Substitutions in a nanobody against a BON domain-containing protein

The target is a BON domain-containing protein from Chloroflexota.

Target sequence: MQYNREGLYHLITRALKRNTFTAAEDIEVVVLGEDILLLGSVSDADLIPEAVATVEAVAPFLHVYSQLRVRDERDQSVRA

Starting nanobody, numbered sequentially rather than by an antibody scheme: EVQLVESGGGLVQAGGSLRLSCVASGITLGNNLLAWYRQPPGNERDWVATINSEGTAYADSVKGRFTVSRDNAKNTLYLQMNSLEPEDTATYYCWDNRYNIWGQGTLVTVSS

This is the structural model for those sequences.
Amino acid sequence: MQYNREGLYHLITRALKRNTFTAAEDIEVVVLGEDILLLGSVSDADLIPEAVATVEAVAPFLHVYSQLRVRDERDQSVRA
Amino acid sequence: EVQLVESGGGLVQAGGSLRLSCVASGITLGNNLLAWYRQPPGNERDWVATINSEGTAYADSVKGRFTVSRDNAKNTLYLQMNSLEPEDTATYYCWDNRYNIWGQGTLVTVSS
């Protein structure tokens, strides 16, 4: 099965929209060949592995990398 | 020891250009998934551009103005920034996915 960048983007975006945990989250998808970068923010830290697993389930050849942030309602941006 | 070191930041007028460098030591950047991020003052770190062996991708806000590239002989990642706007003011960081490491950042200030 051949996937191009546009087709893979739509499959991944659809998978994230179908997952009720990730559907409403601010997740952006960047496709570079088989490398998938997840960007944006989620409301709960547990949603990061949920989003990654959702995308990995699209196809076994994908390499999924998260750069998702947890949205800071108070002071999640702790200075290190 | 593995390290990424950004350089090339500075003060520039709107409409100007800068070229950022990210030199890796202790690792080979090669075909790793590499990215530039930026953190505007008082804000969170935002994605700017990504490069791997398949190609490049850019945030909408920088498309057409910024170009990411790499020079394998120098083990260096570049970000060419043209038509700079005050909104581009930020500390710019490079990132190597394989090691999940960040550089220390280089400050870019764009004055109007």

All structures and binding outcomes here are predictions from a modeled interface, not measurements.

Round 1 makes the CDR1 substitution L33→Y, and the variant ranks far lower than the starting design. Binder L33 rests against target Y65, but with tyrosine in its place the model finds no reliable arrangement of the complex. The larger, more rigid side chain may not fit the space that leucine occupies. The starting design remains the template, the best design so far and the one on which the next round is built.

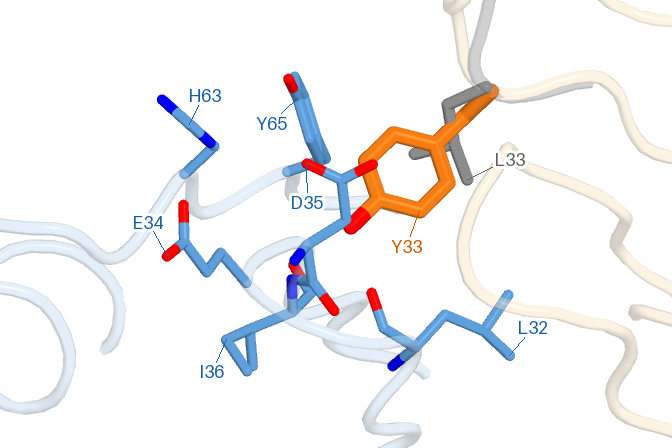
L33→Y overlaid on the template's pose near target L32, D35 and Y65, with the old side chain gray, the new one orange and target residues blue. Each close-up shows one of several predicted models, with close polar atoms joined by dashes; some don't hold up in repeat predictions, and the text doesn't count them.

Round 2 tries N52→D/N97→F and comes out far behind in the prediction. In the template, CDR2 residue N52 lies against target L32 and hydrogen-bonds to its backbone and to target D35, while N97 in CDR3 contacts target Y65. The variant cannot be placed with confidence. Aspartate gives up asparagine's side-chain hydrogen-bond donor and brings negative charge toward D35, a plausible cost, though the bulky phenylalanine could also be responsible.

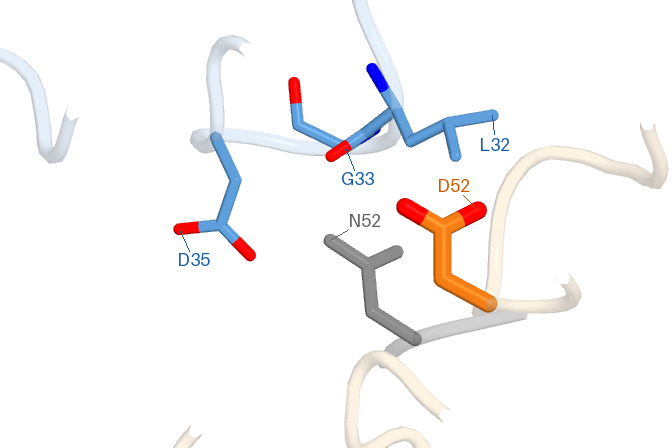
Binder N52→D with target L32, G33 and D35.

With N52→D/E54→D/W95→F, round 3 is much less likely to bind, by the model. Besides altering N52, it shortens binder E54, which lies over target L32 and G33, and shrinks the CDR3 ring that meets target Q67. No dependable pose emerges. The aspartate at 52 is shared with the previous round, but neither round isolates it.

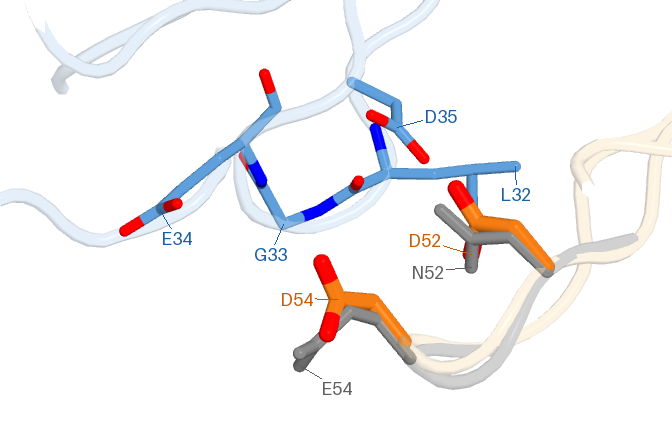
N52→D/E54→D overlaid on the template's pose beside target L32, G33, E34 and D35.

Round 4 makes G55→V alone, and predicted binding is sharply reduced. This CDR2 glycine only grazes target L32, yet the valine variant has no well-defined position on the target. A branched, wholly nonpolar side chain may crowd the target loop or strain the binder's own backbone while offering no hydrogen bond in return.

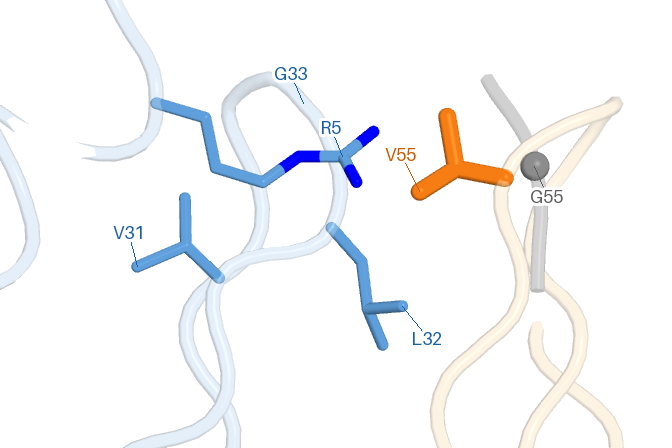
Binder G55→V with target R5, V31, L32 and G33.

In round 5, N52→D/A57→I/Y99→N ranks far lower. The small A57 in CDR2 sits against target L32, whereas Y99 in CDR3 has no consistent partner on the target. Isoleucine might overfill the space beside L32, but the model gives no trustworthy complex, and that effect cannot be separated from those of the other substitutions.

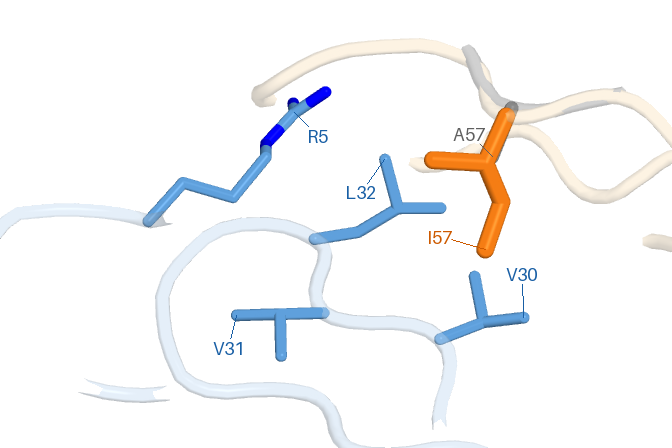
A57→I overlaid on the template's pose near target R5, V30, V31 and L32.

Round 6 combines E54→G/W95→L/N97→D and falls far behind in the prediction. It removes the binder side chain lying on target L32 and G33, replaces the aromatic ring at target Q67, and puts a charge where N97 meets target Y65. The variant's placement is uncertain. Lost contact surface and the cost of partly burying a carboxylate are both possible reasons.

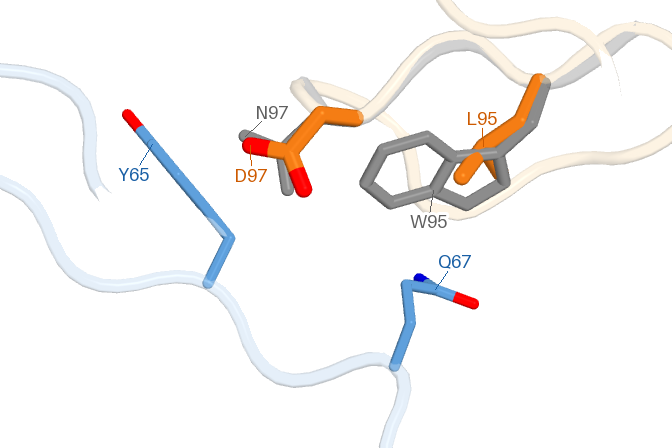
W95→L/N97→D overlaid on the template's pose with target Y65 and Q67.

For G55→T/R98→Y, in round 7, predicted binding is greatly reduced. In the template, G55 just brushes target L32 and R98 in CDR3 makes no lasting contact. With no reliable pose for the variant, these sparse contacts do not explain the result or show which substitution matters.

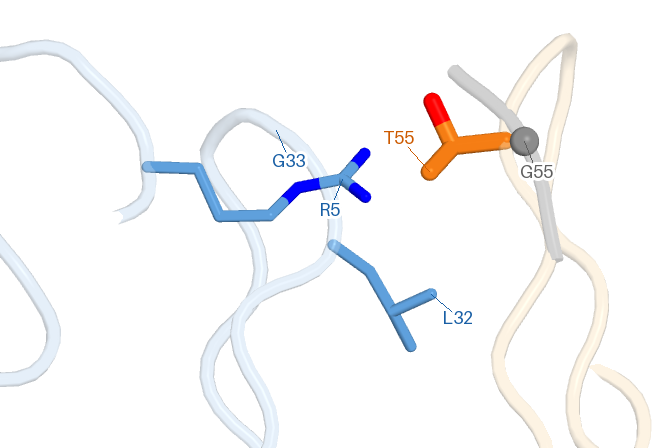
Binder G55→T with target R5, L32 and G33.

Round 8 introduces L33→T/T50→S/E54→N, which the model finds much less likely to bind. Each substitution shortens a contacting side chain: binder L33 at target Y65, T50 in CDR2 at target L32, and E54 at target L32 and G33. The complex is no longer well defined, perhaps because too much nonpolar surface is removed at once. The template is still the starting design.

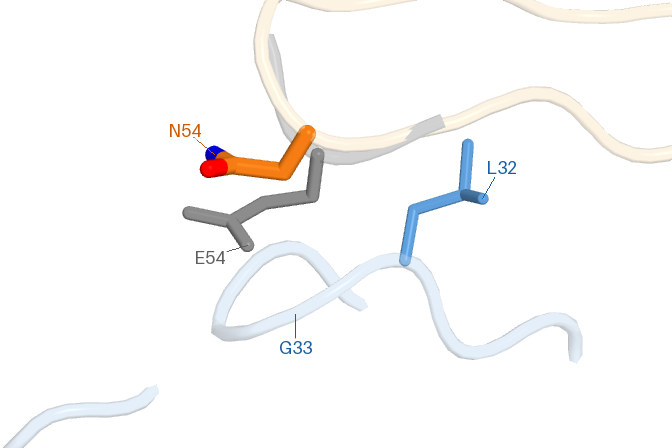
E54→N overlaid on the template's pose beside target L32 and G33.

Round 9 makes W95→F alone, and it ranks far higher. Phenylalanine lies against target Q67 just as tryptophan does, so no new partner accounts for the gain. The smaller ring may fit more comfortably between the binder and this target strand. The same substitution is part of round 3, which suggests that the loss there comes from the accompanying CDR2 changes and shows how a combination can hide a useful substitution. The F95 variant becomes the template.

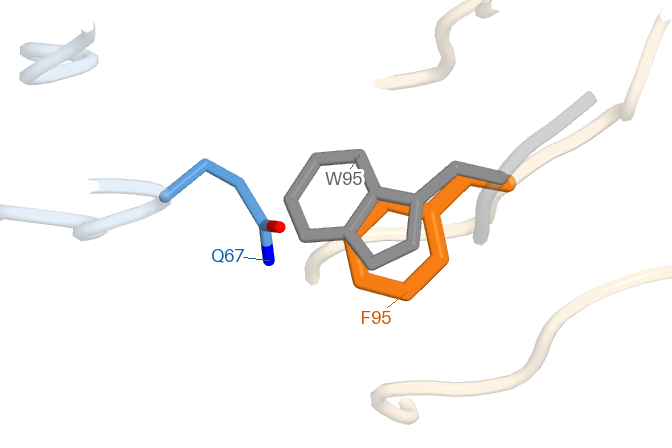
Binder W95→F with target Q67.

In round 10, T50→R comes out far behind the new template in the prediction. Binder T50 is a compact neighbor of target L32, and the arginine variant has no convincing pose. A long, charged side chain is probably hard to accommodate against that leucine.

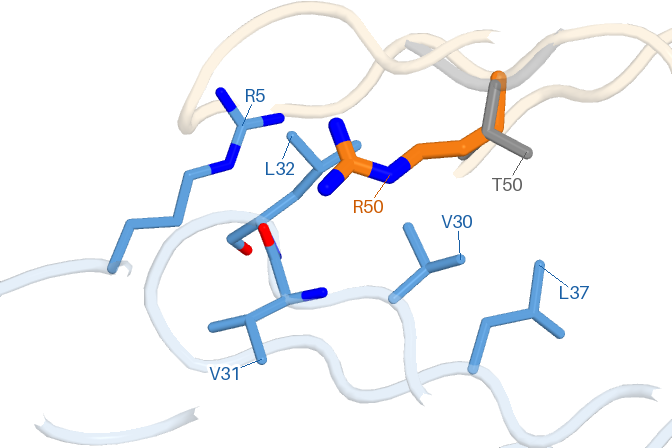
T50→R overlaid on the template's pose near target R5, V30, L32 and L37.

Round 11 tests I51→F/N52→L/F95→Y, and predicted binding drops steeply. Binder I51 has only a glancing contact with target L32. Leucine at 52 cannot supply asparagine's side-chain hydrogen bonds, and tyrosine adds a hydroxyl to the ring beside target Q67. Any of these changes could contribute, and the model cannot place the variant well enough to say more.

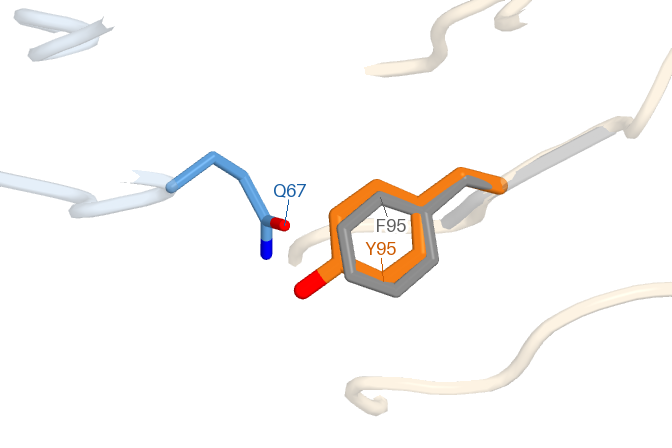
F95→Y overlaid on the template's pose with target Q67.

With T50→A/N97→H, round 12 comes out ahead in the prediction. Alanine at 50 keeps only a light touch on target L32. Histidine at 97 retains the contact with target Y65 and also reaches target L37. Its flat ring plausibly suits this aromatic and aliphatic patch better than a small amide does, although the relief of crowding at 50 could matter too. Both substitutions join F95 in the template.

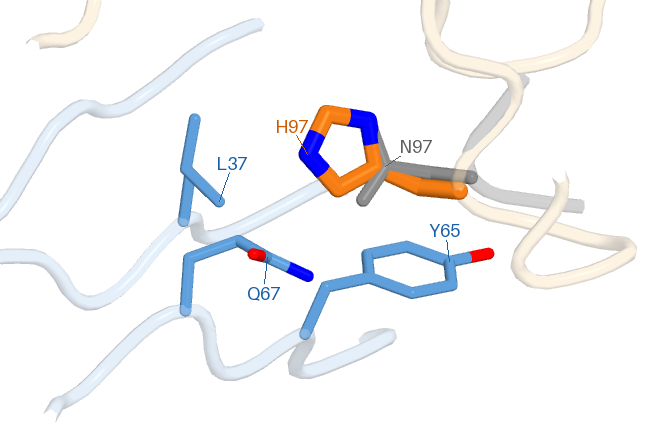
Binder N97→H with target L37, Y65 and Q67.

Round 13 applies N52→D/G55→T/F95→M, and the variant is more likely to bind, by the model. Where binder N52 hydrogen-bonds to target D35 and the backbone of L32, D52 bonds to the backbone of target G33, E34 and D35 and nestles against L32, G33 and D35. A carboxylate is well suited to accepting bonds from a run of backbone NH groups, which may outweigh its closeness to the like charge of D35. Binder T55 rests on target R5 and L32, which glycine only skims, and hydrogen-bonds to the backbone of G33. M95, in contrast, keeps little of phenylalanine's contact with target Q67.

The neighbors shift as well. Binder L33 gains target L37 and A50 settles against target L32, while binder W47 loses L37 and E54 loses G33. All three substitutions enter the template, and none can take the credit alone. D52 appears in much lower-ranked variants in rounds 2, 3 and 5, as does T55 in round 7, so they may need each other, or the changes adopted since, or simply different companions. Threonine also offers a hydroxyl that the similarly shaped valine of round 4 lacks.

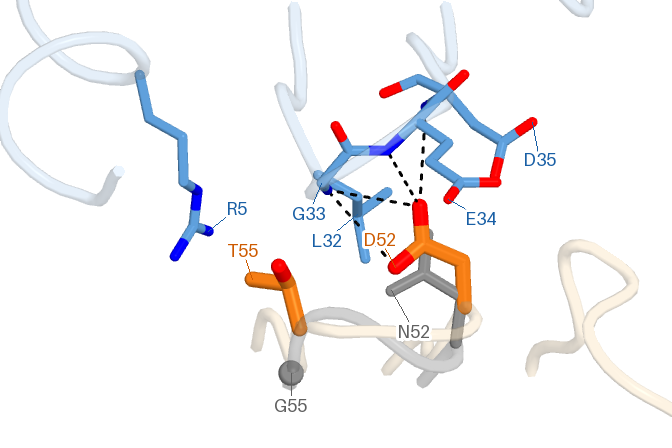
Binder N52→D/G55→T with target R5, L32, G33, E34 and D35.

Round 14 makes E54→L, and predicted binding is essentially unchanged. By now binder E54 has no persistent contact, whereas leucine lies against target G33 and E34. Binder T55 also gains a hydrogen bond to target R5, but L33 loses target L37. These changes may offset one another, and a new contact need not be a net benefit. The template keeps E54.

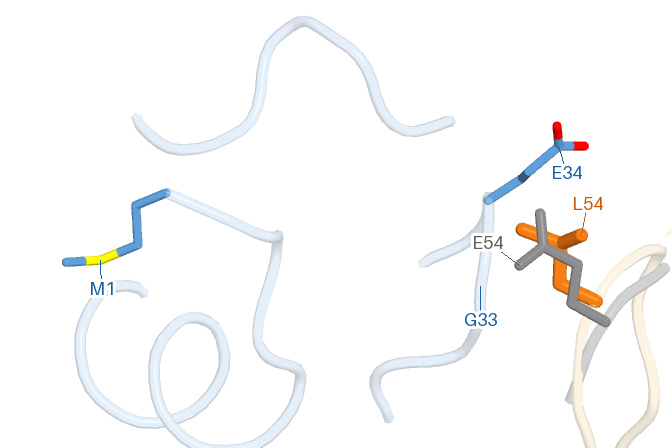
Binder E54→L with target M1, G33 and E34.

In round 15, A50→I/R98→Y ranks lower. Isoleucine reaches target V30 as well as L32, while tyrosine at 98, like arginine, hardly meets target Y65. Elsewhere, binder L33 loses target L37 and A57 loses target L32. Framework W47 gains contact and a hydrogen bond with target E28, but binder D46 also comes close to that negative charge. One reading is that the bulkier residue at 50 nudges the binder into a less favorable position, though the substitution at 98 may share the blame. Neither is kept.

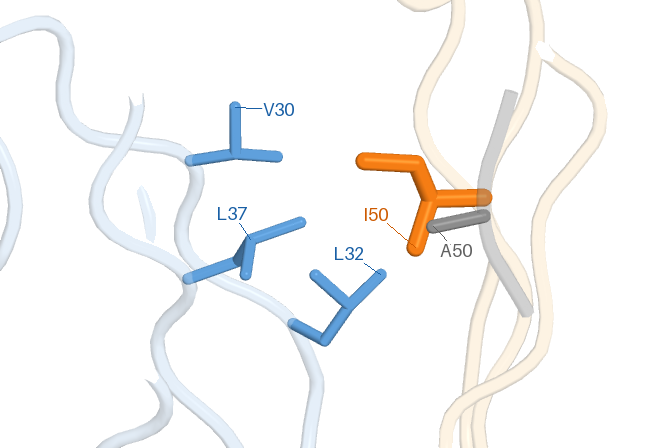
Binder A50→I with target V30, L32 and L37.

Round 16 tries L33→H/A50→V/T56→V and ends up far behind in the prediction. In the template, L33 fits among target L32, D35, L37 and Y65, A50 meets target L32, and T56 in CDR2 has a backbone hydrogen bond to target R5. The variant yields no reliable complex. A polar ring in leucine's largely hydrophobic surroundings and extra bulk at 50 are plausible costs, and valine at 56 might disturb the backbone bond indirectly.

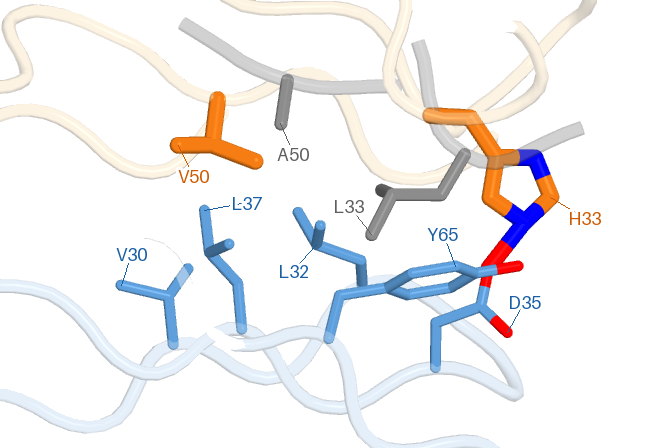
L33→H/A50→V with target V30, L32, D35, L37 and Y65.

The best design overall is the template from round 13, which carries T50→A/N52→D/G55→T/W95→M/N97→H relative to the start. It ranks far higher than the starting design, and its interface is predicted with confidence.

Final sequence: EVQLVESGGGLVQAGGSLRLSCVASGITLGNNLLAWYRQPPGNERDWVAAIDSETTAYADSVKGRFTVSRDNAKNTLYLQMNSLEPEDTATYYCMDHRYNIWGQGTLVTVSS

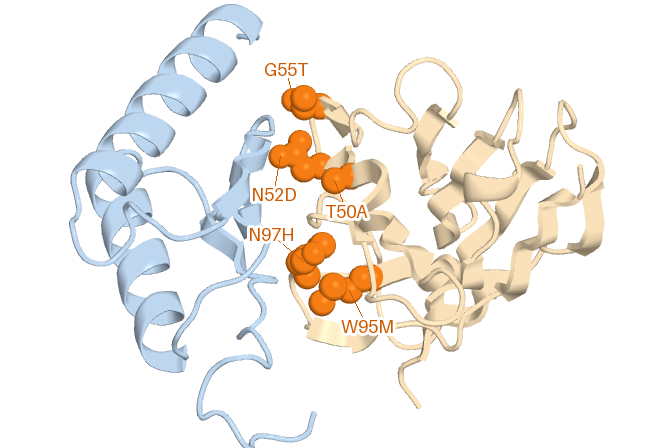
The whole final complex, with the target pale blue, the binder pale orange and the side chains that differ from the start as orange spheres.

The predictions favor a binder that surrounds target L32 with small or medium side chains and offers hydrogen bonds to the loop that follows it. Binder A50 and A57 provide compact nonpolar surfaces at L32. D52 and T55, favored in combination, bond to the loop's backbone, while S53 bonds to target E34 and T56 makes a backbone bond to target R5. In that setting, position 54 accepts either glutamate or leucine.

On the target's strands, the model favors leucine at binder position 33 and histidine at 97, both against L37 and Y65. At 95, beside target Q67, phenylalanine is strongly preferred to tryptophan, and methionine is compatible with the best design despite making little contact. The binder's framework completes the interface, although no round tests it: W47 covers target V30 and L39, E44 forms a salt bridge with target R69, and R45 makes a backbone hydrogen bond to the same arginine.

The clearest things to avoid, by these predictions, are tyrosine at 33, arginine at 50 and valine at 55, each strongly disfavored as a lone substitution. Combined substitutions give weaker evidence against polar residues at 33, larger branched hydrophobic residues at 50 or 57, and aspartate at 52 without the neighbors it has in the best design.